# Fitting a Helical Minibinder to Ribosomal Protein uS11

The surface we followed on small ribosomal subunit protein uS11 was an exposed face of β-sheet, with a tryptophan at one edge. Beside it lay the end of a helix and a positively charged N-terminal tail. A 63-residue minibinder covered this patch with two helices.

Target: MARKTNTRKRRVKKNIESGIAHIRSTFNNTIVTITDTRGNAIGWSSAGALGFKGSKKSTPFAAQMAAETAAKSAIENGMKTLEVTVKGPGAGREAAIRSLQAAGLEVTAIVDVTPVPHNGCRPPKRRRV

Starting binder: GEREEEERQLEREYRSAFRQGMEVRRVKAKAEDKEEKEFLKFIEKGFERRLRDLEEMLAEVRQ

Structure prediction before any mutation:
Amino acid sequence: MARKTNTRKRRVKKNIESGIAHIRSTFNNTIVTITDTRGNAIGWSSAGALGFKGSKKSTPFAAQMAAETAAKSAIENGMKTLEVTVKGPGAGREAAIRSLQAAGLEVTAIVDVTPVPHNGCRPPKRRRV
Amino acid sequence: GEREEEERQLEREYRSAFRQGMEVRRVKAKAEDKEEKEFLKFIEKGFERRLRDLEEMLAEVRQ
């Protein structure tokens, strides 16, 4: 707690340069949240929260917009790198990941945690970079 | 100076986290899918934690 020599610190406690993007992509919606490594939410959005209706909530475009919105919050908080955890079969999951990268966040790992009914004996493994 | 700018940035972050947490609560109340509700609850709790962290940071900067 003794941080006396650092006069240019932007925050007293800064733990948000890296974090986790959680993407839930279903047939009916795409929800994106970005947390730090402690589970504190830094940003979030969903197709529904952005005003998309009905089947448009599950489109790649809606997923792109949701991811971009969540990413803006994370970048404003100083985030630079993400691990991505993705769950669900929706068409927007790839678009959401690309949108995070396009916003300027470095994606270091992608972990697919979607339950698999026929092959579901093995959980997805985190890939290292 | 720099301390005043850090406080203003923390205040902006606090208002943003508060607004986003309120949005999550509203969307959760309308959600019909059980798994979606559980994920929104996870997000809501994440913002509650973030608000507590920001309150602590603001108290330190304001001293």

All structures and binding effects here were predicted by computer, and none was measured in a laboratory. Every mutation was in the binder, and each mutant was built from and compared with the best design so far.

## 1. E6R

E6R left predicted binding about the same. In the binder's first helix, E6 had rested against target R11. Arginine instead touched target V12, near the like charge of target R8. Reversing the charge apparently mattered little here, and we kept the starting design.

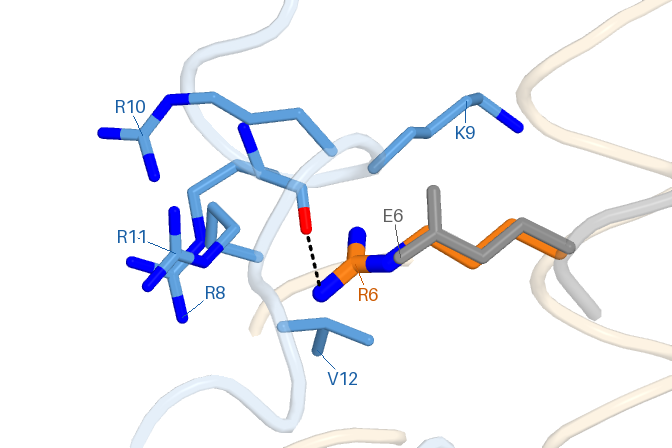
E6R beside target R8, R11 and V12, with the old side chain gray, the new one orange and target residues blue. Dashes in these pictures mark polar contacts in a single prediction; a bond that most other predictions lack is treated as absent in the text.

## 2. E23S

The calculation was indifferent to E23S. Further along the first helix, E23 had both packed against target W44 and hydrogen-bonded to it. Serine preserved only the bond, while binder E60 gained a salt bridge to target R11. A short polar side chain seemed adequate, but was not adopted.

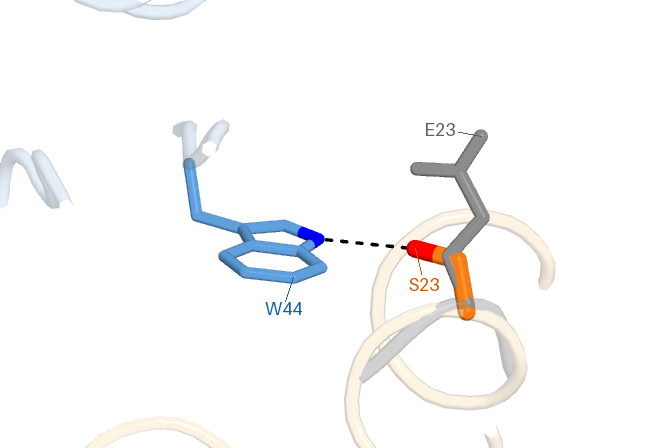
E23S next to target W44.

## 3. E23A/R50M

E23A/R50M was strongly disfavored by the calculation. Alanine lost the hydrogen bond to target W44 and hardly reached the ring. In the second helix, R50 had lain against target N40 and I42 and hydrogen-bonded to target N77; methionine retained only N40. Binder Q20 and L40 also lost their hold on W44. Either mutation could have been responsible, and we discarded both.

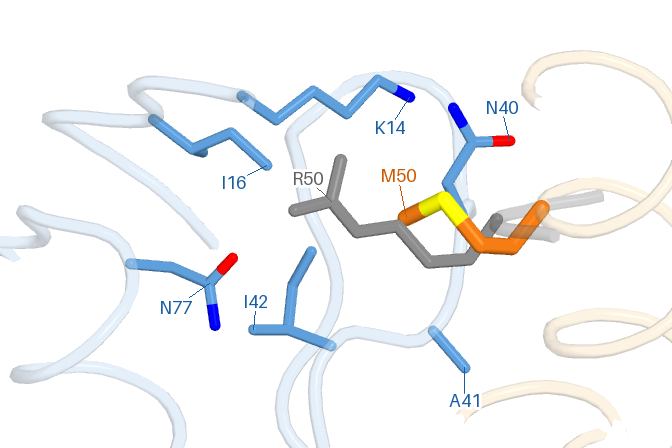
R50M among target N40, I42 and N77.

## 4. R50V

R50V alone was predicted to weaken binding greatly. Valine touched target N40 and A41, but lost I42 and N77, and binder Q20 and E23 lost their hydrogen bonds to target W44. Arginine's reach and polar tip probably helped seat the binder, despite the nearby positive charge of target R11. R50 stayed.

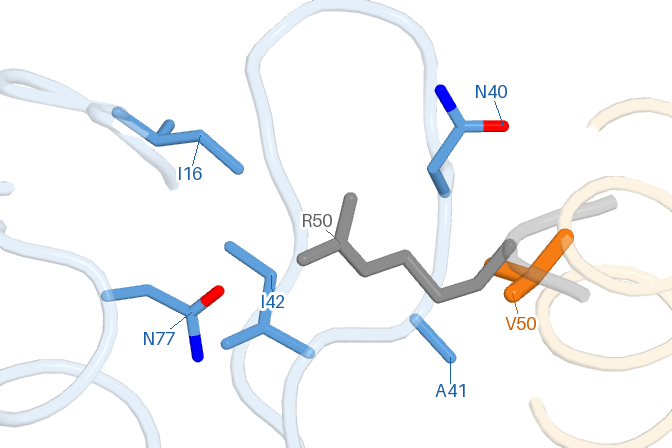
R50V with target N40, A41, I42 and N77.

## 5. E6D

With E6D, predicted binding hardly moved. The shorter acid traded contact with target R11 for a salt bridge to target R10. The tail may have been flexible enough to offer interchangeable partners, and we retained glutamate.

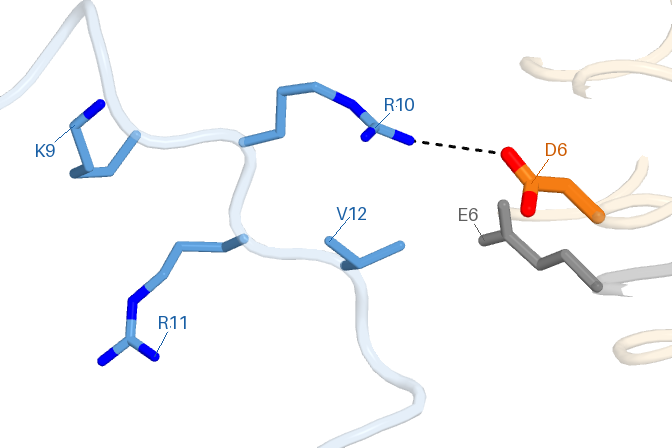
E6D near target R10 and R11.

## 6. Q20T/R50Q

The calculation heavily disfavored Q20T/R50Q, and could not place the binder reliably. Q20, in the first helix, had packed against target W44 and hydrogen-bonded to both its backbone and target S73. Shortening Q20 and R50 together may have broken two polar links, though their effects could not be separated. Neither mutation was kept.

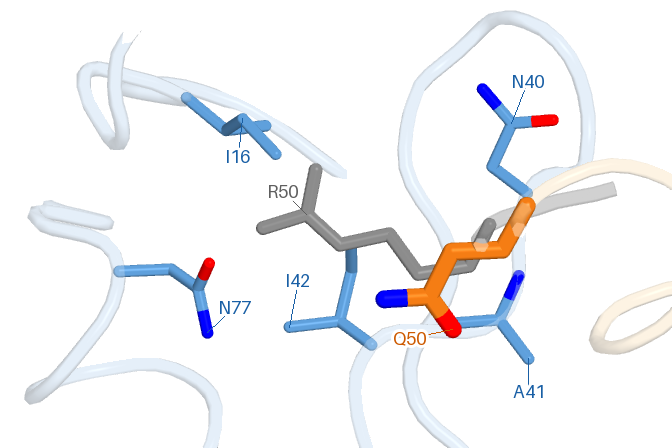
R50Q alongside target N40, I42 and N77.

## 7. F47Y

F47Y was neither favored nor disfavored. From the second helix, F47 had covered target A41, I42, G43 and W44. Tyrosine held only A41 and W44; binder Q20 rearranged its hydrogen bond to W44, and E23 lost its own. A similar aromatic ring evidently sufficed, but phenylalanine remained.

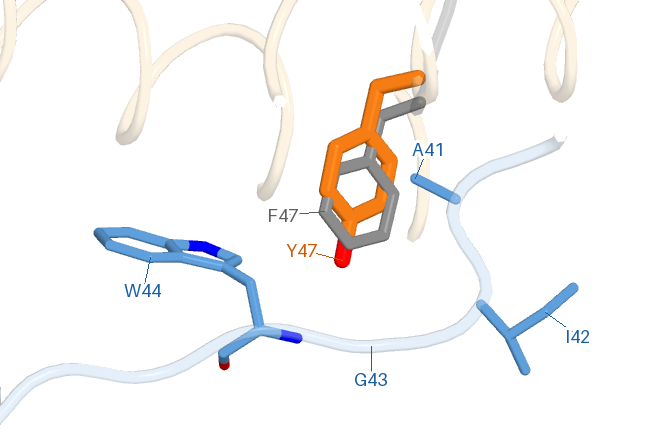
F47Y over target A41, I42, G43 and W44.

## 8. E23Y/E36L

For E23Y/E36L, the prediction was much weaker binding, with no trustworthy arrangement of the complex. E36, early in the second helix, had hydrogen-bonded to target N29 and touched target I31. Leucine could not make that bond, and tyrosine added bulk beside target W44. Either might have hurt, and both were dropped.

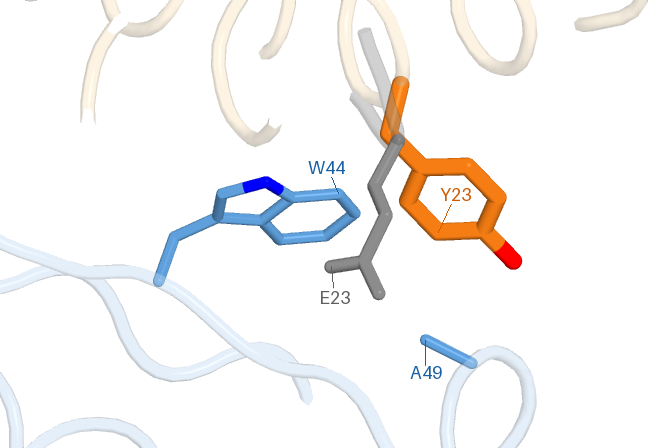
E23Y beside target W44 and A49.

## 9. I43D/F47D

I43D/F47D was sharply disfavored, and its binding position was left uncertain. Binder I43 had packed against target T33 and W44, one helical turn from F47. Burying two carboxylates in place of these hydrophobic groups would strip them of water without supplying a positive partner, a likely explanation. We rejected the pair.

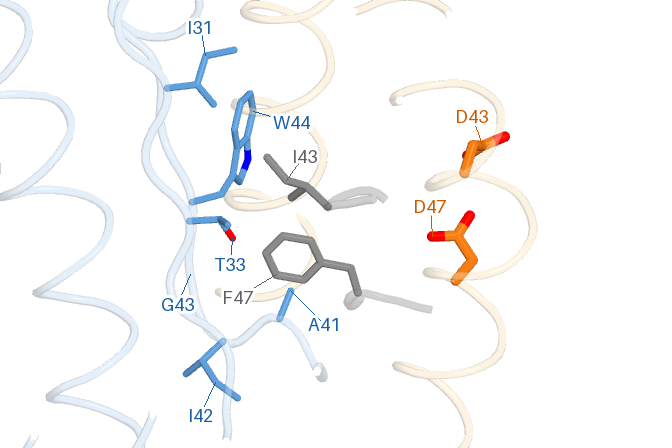
I43D/F47D laid onto the earlier design's pose, near target T33, A41 and W44.

## 10. E6F/E23Y

E6F/E23Y was predicted to weaken binding. Phenylalanine left target R11 for V12 and K13. Tyrosine packed against target W44 and A49, but lacked glutamate's hydrogen bond. Both disfavored mutants containing Y23 also carried another mutation, so it remained only a suspect. The starting design stood.

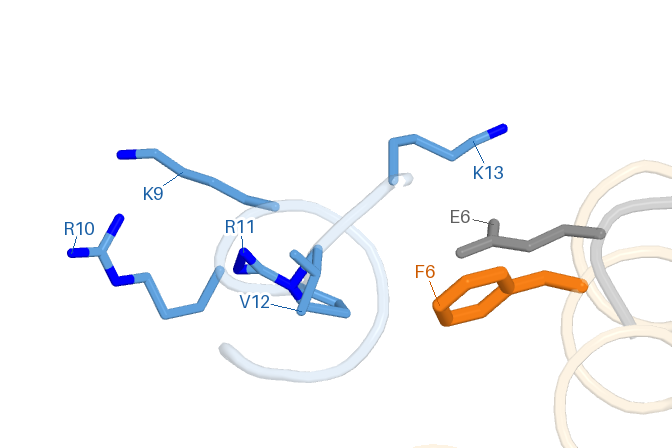
E6F near target R11, V12 and K13.

## 11. F42W/I43T

The calculation favored F42W/I43T. In the second helix, F42 had touched only target H22, whereas tryptophan spread across H22, T33 and T35. Threonine gave up isoleucine's contact with target W44, but stayed against T33 and hydrogen-bonded to it. A broad ring and a small hydroxyl plausibly suited this threonine-rich sheet, although neither was tested alone. This became the best design so far.

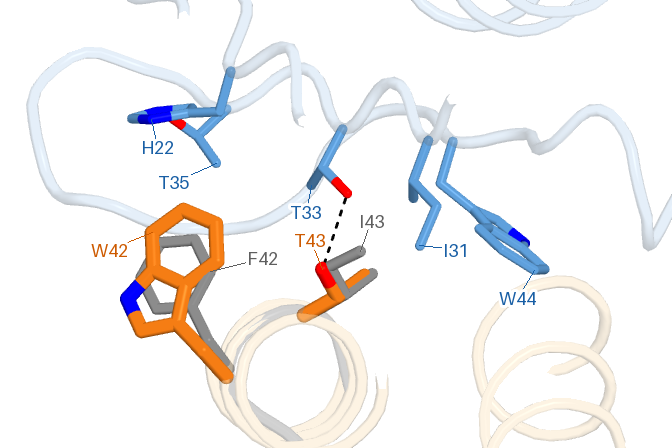
F42W/I43T against target H22, T33, T35 and W44.

## 12. L40F

Adding L40F made no real difference to predicted binding. Like leucine, phenylalanine reached from the second helix to target I31 and W44, although binder E23 lost its hydrogen bond. The site seemed to accept either hydrophobic group, and we kept leucine.

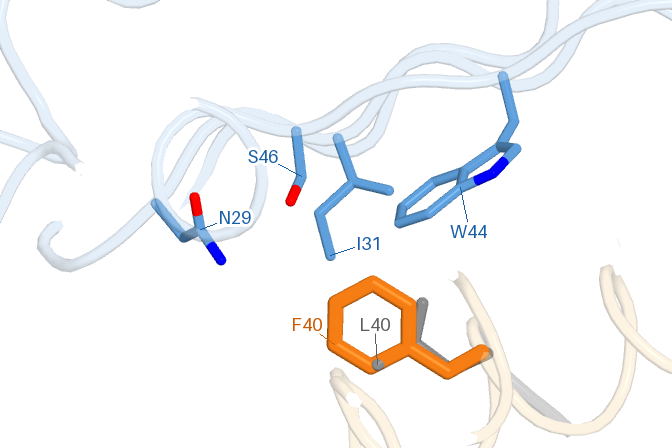
L40F beside target I31 and W44.

## 13. R3V/F39L

Weaker binding was predicted for R3V/F39L. Binder position 3 made no lasting target contact with either side chain. F39, in the second helix, had spanned target H22, R24, I31 and T33, while leucine reached only R24 and I31. That lost coverage was the likelier cause, though R3V could not be excluded. Neither mutation went forward.

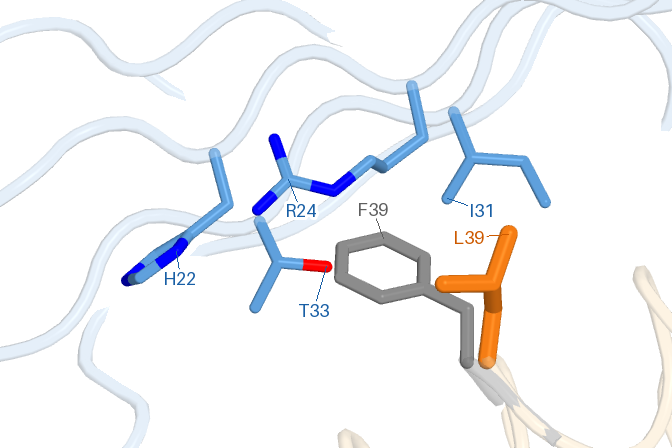
F39L facing target H22, R24, I31 and T33.

## 14. F47H/E56S

F47H/E56S was disfavored by the calculation. Binder position 56 had no consistent target partner before or after. Histidine kept target A41 and W44 but lost I42 and G43, while binder Q20's packing and E23's hydrogen bond to W44 disappeared. Tyrosine had touched the same two residues without penalty, so histidine's smaller, more polar ring, or E56S itself, may have mattered. Both were set aside.

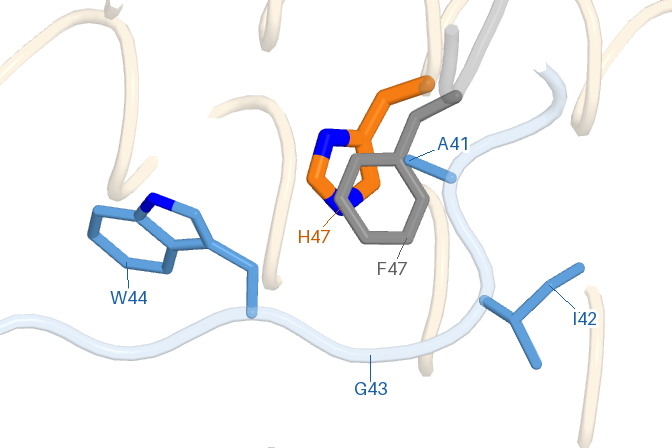
F47H over target A41, I42, G43 and W44.

## 15. E13R

E13R was predicted to strengthen binding. In the first helix, E13 had simply leaned against target N77. Arginine preserved that contact and added hydrogen bonds to target N15 and the backbones of target K14 and E76. Its long, donor-rich side chain probably tied the tail to the end of the target's helix. E13R joined F42W/I43T in the best design so far.

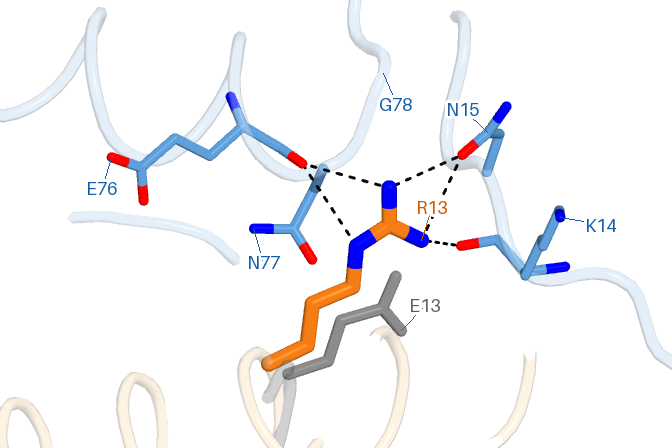
E13R among target K14, N15, E76 and N77.

## 16. L10V

Predicted binding was essentially unchanged by L10V. From the first helix, L10 had rested on target K14, whereas the shorter valine found no regular partner. That contact apparently contributed little, and leucine stayed.

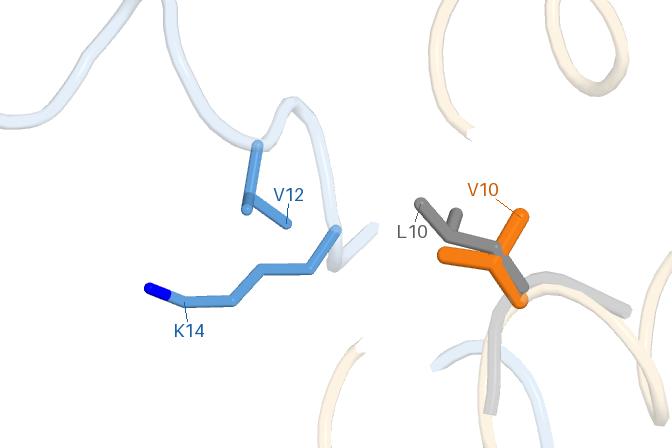
L10V near target V12 and K14.

## 17. E36N

E36N came out about even in the calculation. By now, binder E36 packed against target N29 and I31 without its original hydrogen bond. Asparagine kept only I31, suggesting that the N29 contact was dispensable. We did not adopt it.

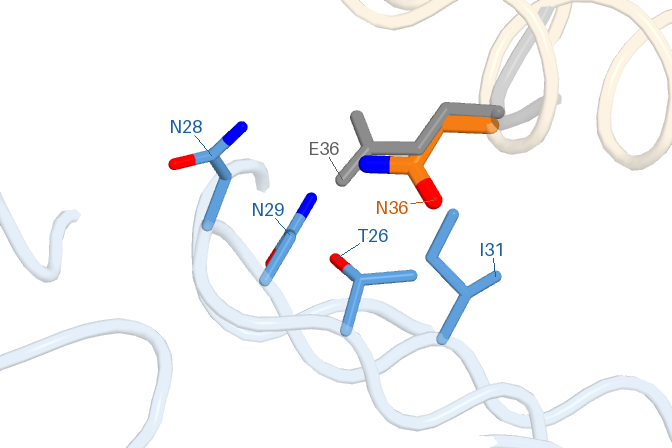
E36N beside target N29 and I31.

## What the target preferred

The best design overall carried E13R/F42W/I43T. It had a confidently modelled interface and was predicted to bind far more strongly than the starting design.

Final binder: GEREEEERQLERRYRSAFRQGMEVRRVKAKAEDKEEKEFLKWTEKGFERRLRDLEEMLAEVRQ

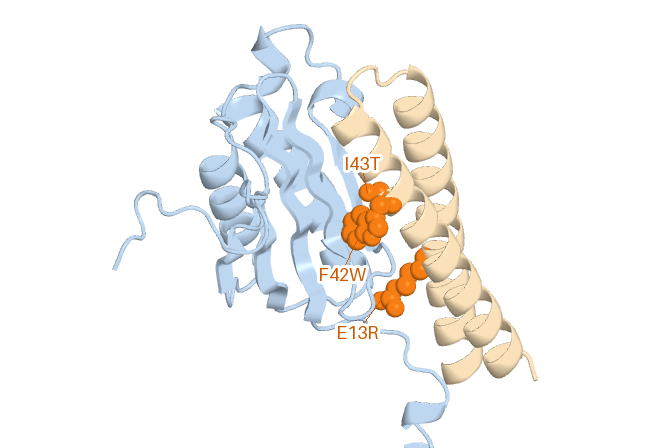
The final complex, with the target pale blue, the binder pale orange and the mutated side chains as orange spheres.

The predictions favored broad aromatic coverage of the sheet: binder F39 across target H22, R24, I31 and T33, binder W42 paired with the hydrogen-bonding T43, and phenylalanine or tyrosine at binder position 47. Target W44 was enclosed by binder V24, V27, L40 and F47, with Q20 and E23 supplying hydrogen bonds; serine also served at 23.

Near target N77, the calculation favored arginine at binder positions 13 and 50, where long side chains could donate hydrogen bonds. Binder positions 6, 10, 36 and 40 tolerated the single mutations tried.

The clearest thing to avoid was replacing R50. The predictions also argued against acids at binder positions 43 and 47 and, more tentatively because the mutations came in pairs, against smaller side chains at 20, 39 and 47 or tyrosine at 23.